A glutamate sits on one of the target's helices, its negative charge right next to the oily ring of a phenylalanine. The target is a bacterial XRE family plasmid maintenance system antidote protein, and its partner is a 63-residue minibinder.

Target sequence: MPTKYEPIHPGEILSTEFLDPLGVSATELARAIHVPPNRVTRLINGQAAVTPDTALRLARALRTTPEFWLNLQMRFDLDMAADAGGVMDDIQPIVVM

Starting binder: MEEFYYRYFDEEFKVAIMRAPPEKADEAEEFLKRLGFEVLYRMKGPDGEIRLIADSGAARYLR

Backbone model:
Amino acid sequence: MPTKYEPIHPGEILSTEFLDPLGVSATELARAIHVPPNRVTRLINGQAAVTPDTALRLARALRTTPEFWLNLQMRFDLDMAADAGGVMDDIQPIVVM
Amino acid sequence: MEEFYYRYFDEEFKVAIMRAPPEKADEAEEFLKRLGFEVLYRMKGPDGEIRLIADSGAARYLR
Repeated sequence: MPTKYEPIHPGEILSTEFLDPLGVSATELARAIHVPPNRVTRLINGQAAVTPDTALRLARALRTTPEFWLNLQMRFDLDMAADAGGVMDDIQPIVVM
Repeated sequence: MEEFYYRYFDEEFKVAIMRAPPEKADEAEEFLKRLGFEVLYRMKGPDGEIRLIADSGAARYLR
């Protein structure tokens, strides 16, 4: 199986694995979780993070745990930061073994 | 679809989504369980495939 080439944003998972199969639009989800539609569309487009507030709302609506969404976000954030590299390569441990 | 496969897999942070043909869904669920996941539920996709939604099993039931 091919491995990932780019980190997968939680919004992509929400769109392709939940909303699409359920036939639920971004506007319908926004109404169901009591947020403005823009909050959902930005998430789906990869332009906003899953916050704890959003994770709690999604968990209720989609019958997951809040951690399901937060862990998707945490993996995405770590992978994006690690792929950017840069100054982190020069950090030396301060913990002495 | 001829086999099950991961649409998403993260063993460290315990999130997985597996897609399977209906006749392989039970096998896919057992595979995830052996890896320490809990399957929260299954969802039928538009092509008749089954999505298995899995995490660490931290789901809370109320109350």

That glutamate is E17. The binder lays its strands across it and across the target's hydrophobic F18, F68 and L72, while a loop reaches target R75. All structures and outcomes here are computed, and no experiment backs them. Each mutant is built on and compared with the reference, the best design so far. Replacements are always in the binder.

## Mutant 1: two arginines

Problem: Binder R7 forms salt bridges with target E12 and E17 and a hydrogen bond to T16, and binder R19 also pairs with E17. Does R7A/R19L bind less well than the reference?

Solution: No, it is predicted to bind about as well. A7 rests against target E17 and L19 only grazes it. The contacts do not explain why losing the salt bridges costs so little. We keep the starting design.

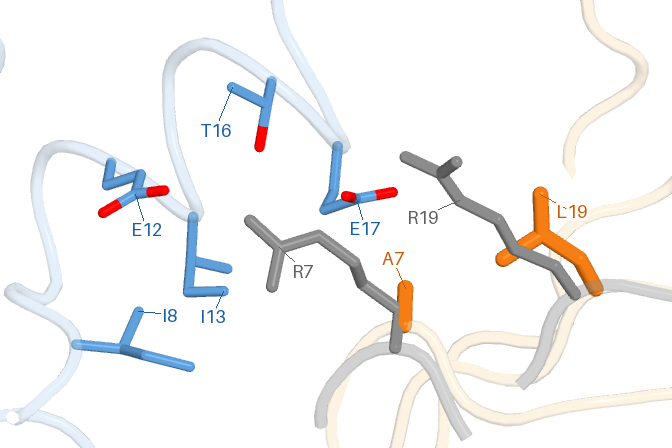
R7A/R19L near target E12, T16 and E17, with old side chains gray, new ones orange and target residues blue. Each close-up shows one of several predicted models, with close polar atoms joined by dashes; the text counts only contacts that most of the models share.

## Mutant 2: loop and strand

Problem: Binder F13, in a loop, lies against target N71, M74, R75 and L78, while binder K44 brushes target P21. What happens to binding with F13D/K44W?

Solution: It is predicted to fall sharply. D13 gains a salt bridge to target R75 but loses the ring's packing and a backbone hydrogen bond to N71. Binder Y8 also leaves target I8 and I13. W44 stays marginal, so the missing ring is the likelier cause, though neither replacement is isolated.

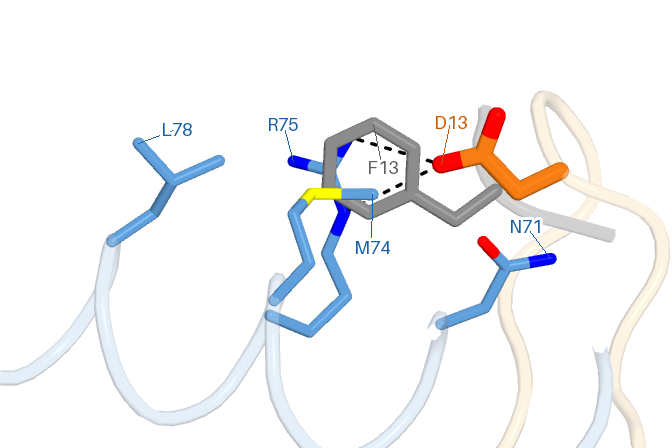
F13D beside target N71, M74, R75 and L78.

## Mutant 3: ring to branch

Problem: Consider binder F13 alone, with its reach to target L78. Would F13I make binding worse or better?

Solution: Worse, by prediction. I13 keeps the backbone hydrogen bond and touches target N71, M74 and R75, but misses L78. This patch seems to need reach as well as hydrophobicity.

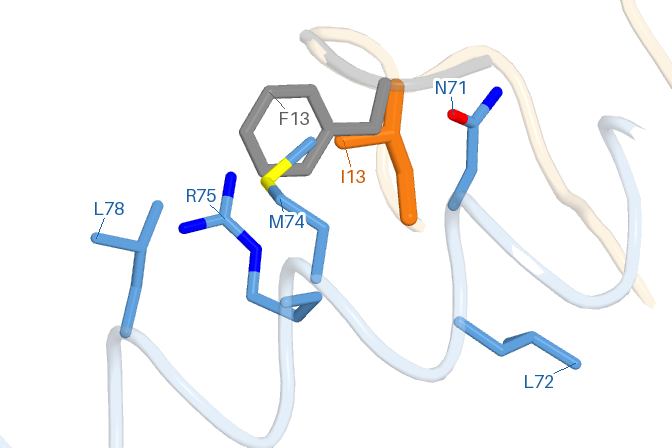
F13I beside target N71, M74, R75 and L78.

## Mutant 4: two aromatics

Problem: On the binder's first strand, R7 pairs with target E12 and E17, and D10 with target R75. Does R7F/D10Y help or harm?

Solution: It harms predicted binding greatly. The mutant cannot be placed reliably on the target, so its contacts are unknown. Bulky rings may be poor substitutes for complementary charges, but we cannot divide the blame.

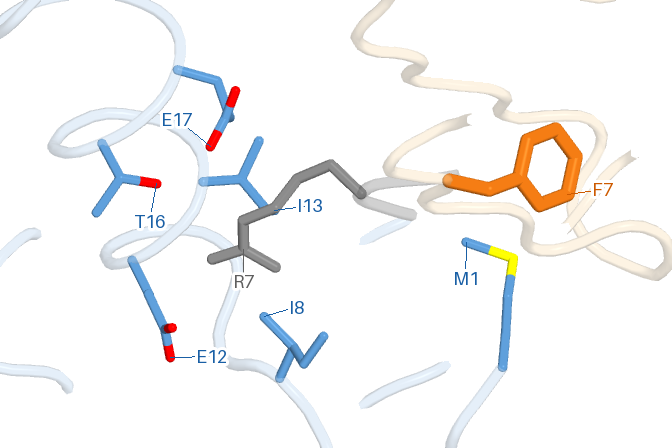
R7F, with the mutant laid onto the earlier pose, near target E12, T16 and E17.

## Mutant 5: the binder's helix

Problem: Binder E27, on the first helix, has no lasting contact with the target. Does E27A leave affinity intact?

Solution: Yes, predicted affinity is about the same. A27 is also away from the interface, which probably explains it. The reference stands.

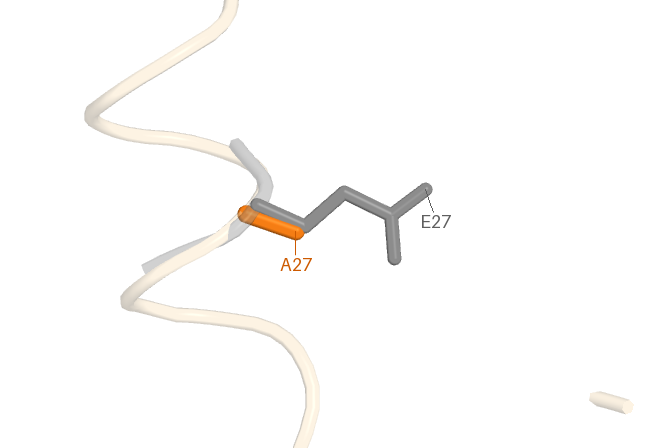
E27A, with no target residue close enough to draw.

## Mutant 6: arginine to histidine

Problem: Binder R51, on the fourth strand, lies along target E17 and P21 and forms a salt bridge with E17. Should we expect R51H to boost binding?

Solution: No, expect a decline. H51 retains only target P21. Histidine is shorter and mostly neutral, so it presumably cannot stand in as the glutamate's partner.

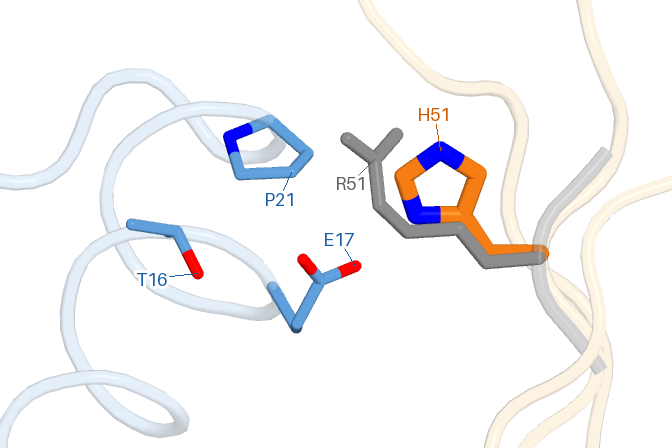
R51H near target T16, E17 and P21.

## Mutant 7: methyl to hydroxyl

Problem: Binder V15, on the second strand, sits against target F68 and L72. Does V15T bind less well than the reference?

Solution: No, modelled binding is about equal. T15 touches the same residues, probably because threonine shares valine's branched shape. We keep valine.

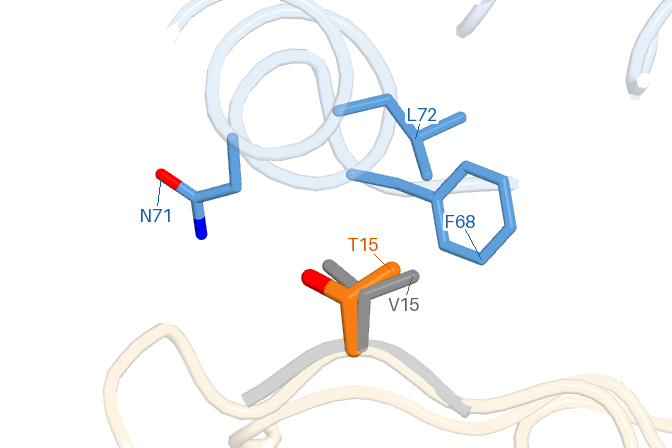
V15T beside target F68, N71 and L72.

## Mutant 8: leucine to phenylalanine

Problem: Binder L40, on the third strand, touches target T64. What happens to binding with L40F?

Solution: It is predicted to stay put. F40 adds target F68, but binder I17 loses it, and binder Y41 trades target L62 and R63 for F18. Gains and losses may cancel, and leucine stays.

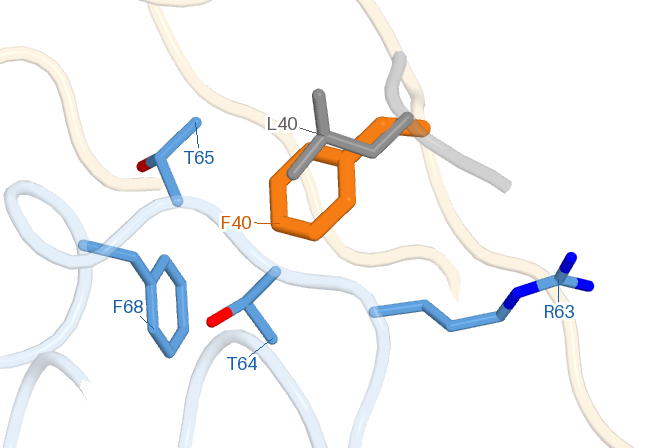
L40F near target R63, T64 and F68.

## Mutant 9: tyrosine to valine

Problem: Binder Y41 hydrogen-bonds to the backbone of target L62 and leans on R63. Would Y41V make binding worse or better?

Solution: Better, by prediction, and this becomes the reference. V41 only skims those residues, while binder L40 gains target T65. Valine's preference for strands may help, since the contacts alone do not explain the gain.

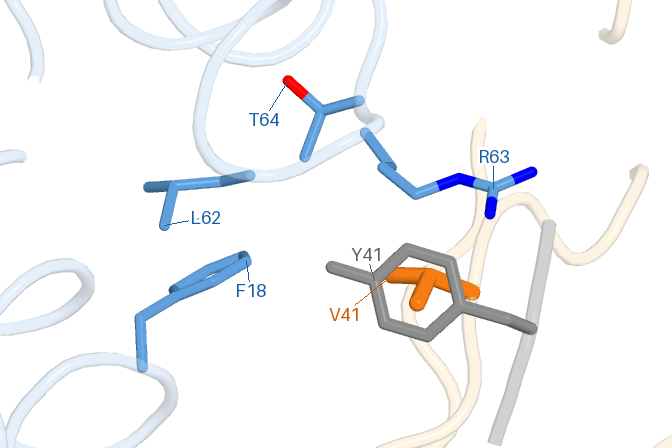
Y41V near target F18, L62 and R63.

## Mutant 10: around a proline

Problem: Binder K44 brushes target P21, and binder P46, in the following loop, rests on it. Does K44Y/P46K help or harm?

Solution: It helps predicted binding, and both replacements join the reference. K46 makes a backbone-to-backbone hydrogen bond with target P21 and touches G23, while Y44 hardly meets target L22. Unlike proline, lysine has a backbone NH to donate, a plausible explanation, though neither replacement is tested alone.

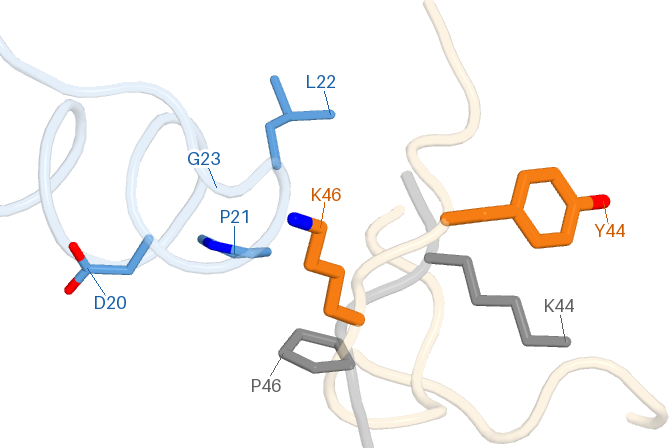
K44Y/P46K near target P21, L22 and G23.

## Mutant 11: proline and serine

Problem: Binder Y5 has no persistent target contact, and binder V15 now touches target F68, N71 and L72. Does Y5P/V15S leave affinity intact?

Solution: No, predicted affinity drops steeply. S15 keeps only target F68, and binder R7 loses its bonds to target E12 and T16. Proline may distort the first strand, serine may be too small, or both.

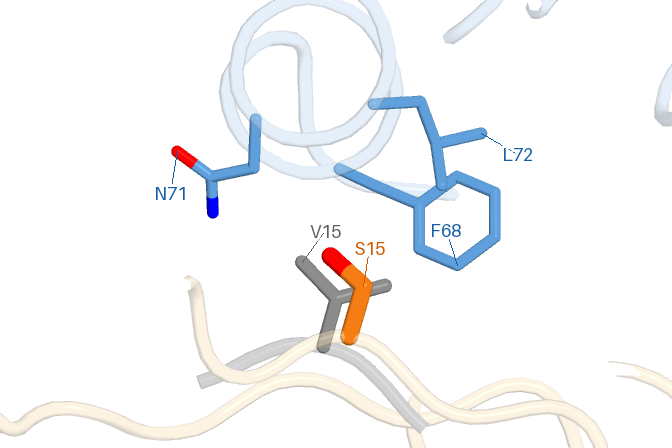
V15S beside target F68, N71 and L72.

## Mutant 12: arginine to leucine

Problem: In the reference, binder R7 still bonds with target E12, T16 and E17. Should we expect R7L to boost binding?

Solution: No, expect a large decline. L7 merely rests on target E17, and binder R19 loses its salt bridge there too. Lost charge cannot be the whole story, because R7A/R19L is tolerated in the starting design. Perhaps a bulky hydrophobe suits this polar patch less than alanine does, or the newer reference depends more on R7.

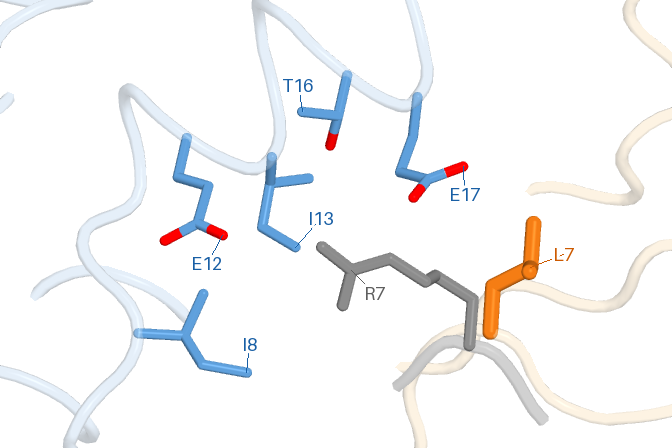
R7L near target E12, T16 and E17.

## Mutant 13: tyrosine to glutamate

Problem: Binder Y8 lies against target I8 and L72. Does Y8E bind less well than the reference?

Solution: Yes, far less well in the prediction. E8 finds no stable contact, and neighbouring R7 loses its bonds to target E12 and T16. A carboxylate probably cannot replace a ring on this hydrophobic surface.

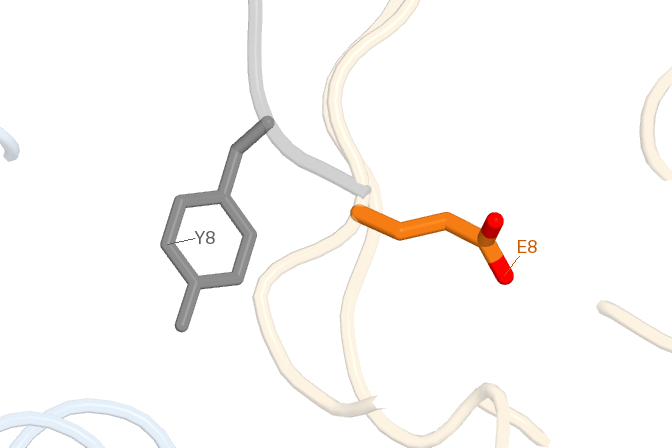
Y8E, with the old binder laid onto the new pose and no target residue close enough to draw.

## Mutant 14: the binder's tail

Problem: The binder's own L62 makes no steady contact with the target. What happens to binding with L62R?

Solution: It is expected to stay level. R62 just reaches target T65, and binder A59 meets target E67, contacts that seem too peripheral to matter. The reference is unchanged.

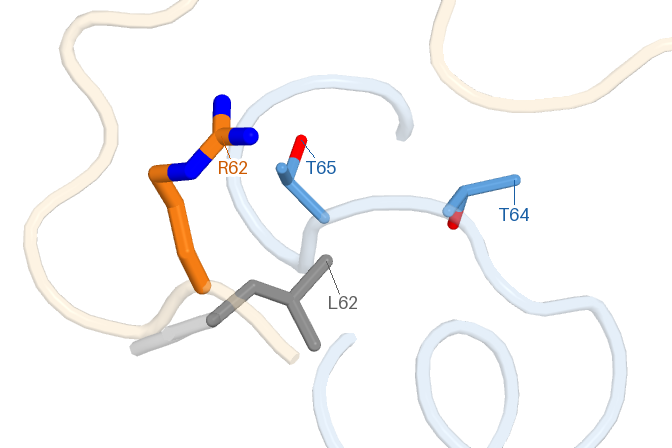
L62R near target T64 and T65.

## Mutant 15: isoleucine to tryptophan

Problem: Binder I17, on the second strand, nestles among target I13, E17 and F68. Would I17W make binding worse or better?

Solution: Much worse, by prediction. No trustworthy arrangement of the complex emerges, so we can only infer that tryptophan is too large for this central position.

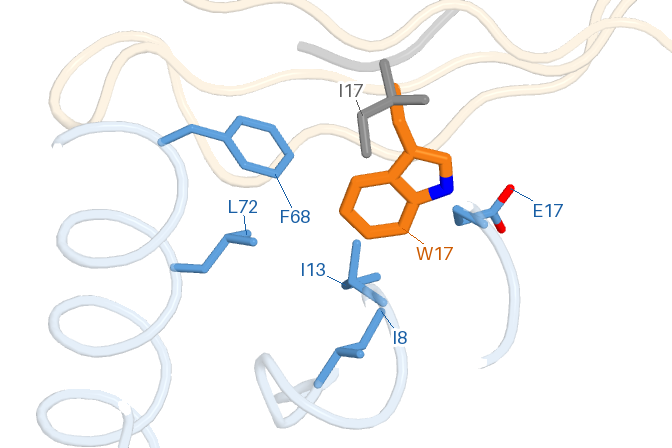
I17W among target I13, E17 and F68.

## Mutant 16: the third strand

Problem: Binder V41 skims target L62 and R63, and binder M43 touches target F18 and L22. Does V41K/M43I help or harm?

Solution: Neither, as computed, so the reference stays. I43 adds target P21. K41 hydrogen-bonds to the backbone of target L62 but brings positive charge close to R63. Opposing effects could be at work.

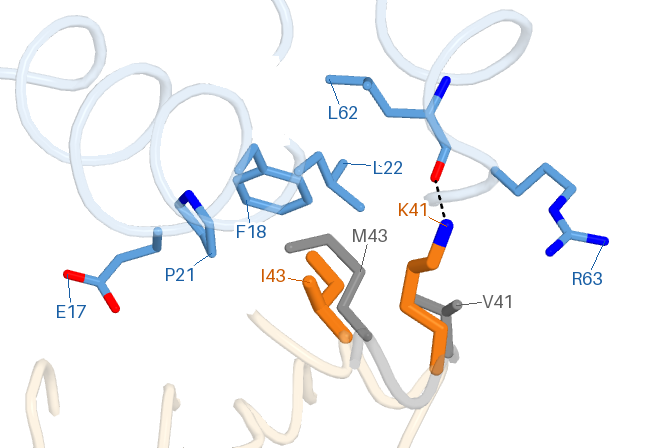
V41K/M43I near target F18, P21, L22, L62 and R63.

## Mutant 17: methionine to isoleucine

Problem: Now change only binder M43, which touches target F18 and L22. Does M43I leave affinity as it is?

Solution: No, predicted affinity rises, and we have a new reference. I43 covers target F18, P21 and L22, and binder R51 gains a hydrogen bond to the backbone of target T16. The stiffer, branched side chain probably fits better. By comparison, V41K appears to cancel this gain, perhaps through charge repulsion.

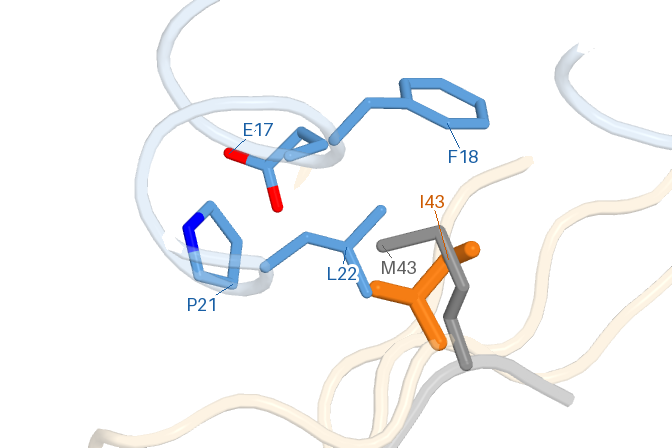
M43I beside target F18, P21 and L22.

## Mutant 18: leucine to methionine

Problem: Binder L40 now lies against target T64, T65 and F68. Should we expect L40M to boost binding?

Solution: No, expect little change. M40 makes the same contacts, suggesting, together with L40F, that various hydrophobic shapes fit here. Leucine remains.

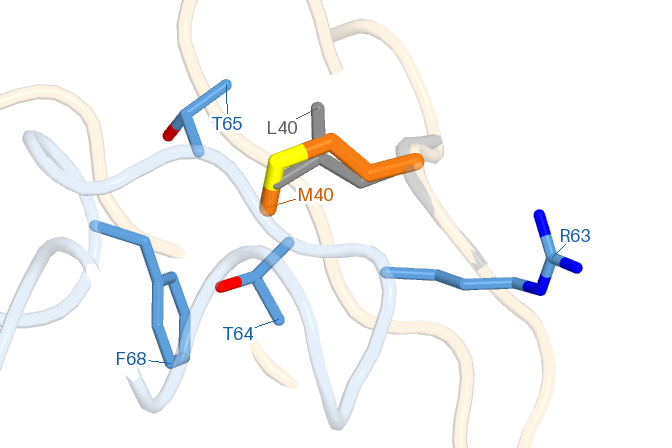
L40M beside target T64, T65 and F68.

## Mutant 19: a loop arginine

Problem: Binder R60 grazes target E67. Does R60L bind less well than the reference?

Solution: No, predicted binding is about the same. L60 also grazes target E67, so the charge probably contributes little. We keep arginine.

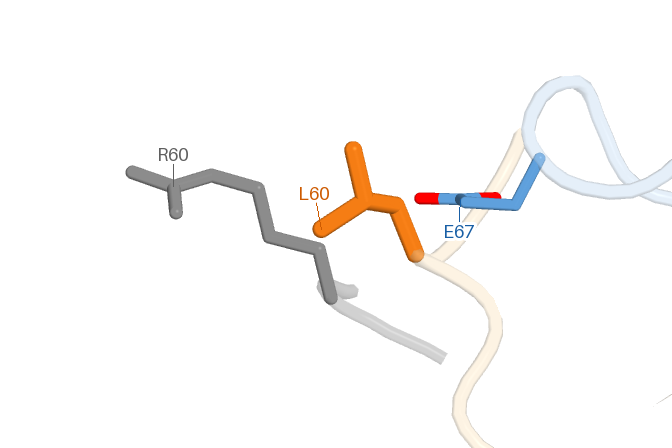
R60L near target E67.

## What the target wants

The best design is mutant 17, which carries Y41V/M43I/K44Y/P46K. It is predicted to bind far better than the start, with a confidently modelled interface.

Final binder: MEEFYYRYFDEEFKVAIMRAPPEKADEAEEFLKRLGFEVLVRIYGKDGEIRLIADSGAARYLR

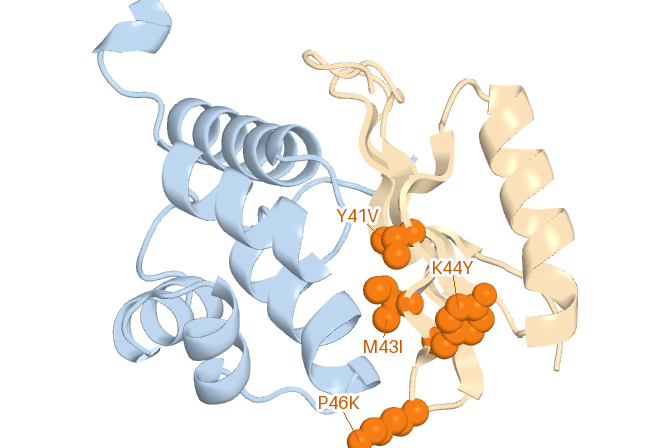
The final complex, target pale blue and binder pale orange, with side chains that differ from the start as orange spheres.

The predictions favor a closely fitted hydrophobic centre. Binder Y8 lays a ring on target I8 and L72, and binder F13 lays another on target M74, R75 and L78. Compact, branched side chains at binder V15, I17, I43 and I53 cover the surface around target F18 and F68.

Around that centre, the favored design keeps complementary charges: binder R7, R19 and R51 face target E17, and binder D10 and E12 face target R75. At the binder's edge, the predictions favor valine at 41 and the Y44/K46 pair, with its backbone bond to target P21. Binder positions 27, 40, 60 and 62 tolerate the replacements tried.

The predictions argue against acids in place of the binder's interface rings, bulky hydrophobes at 7, histidine at 51 and tryptophan at 17. Less certainly, they also discourage lysine at 41, proline in the first strand and serine at 15.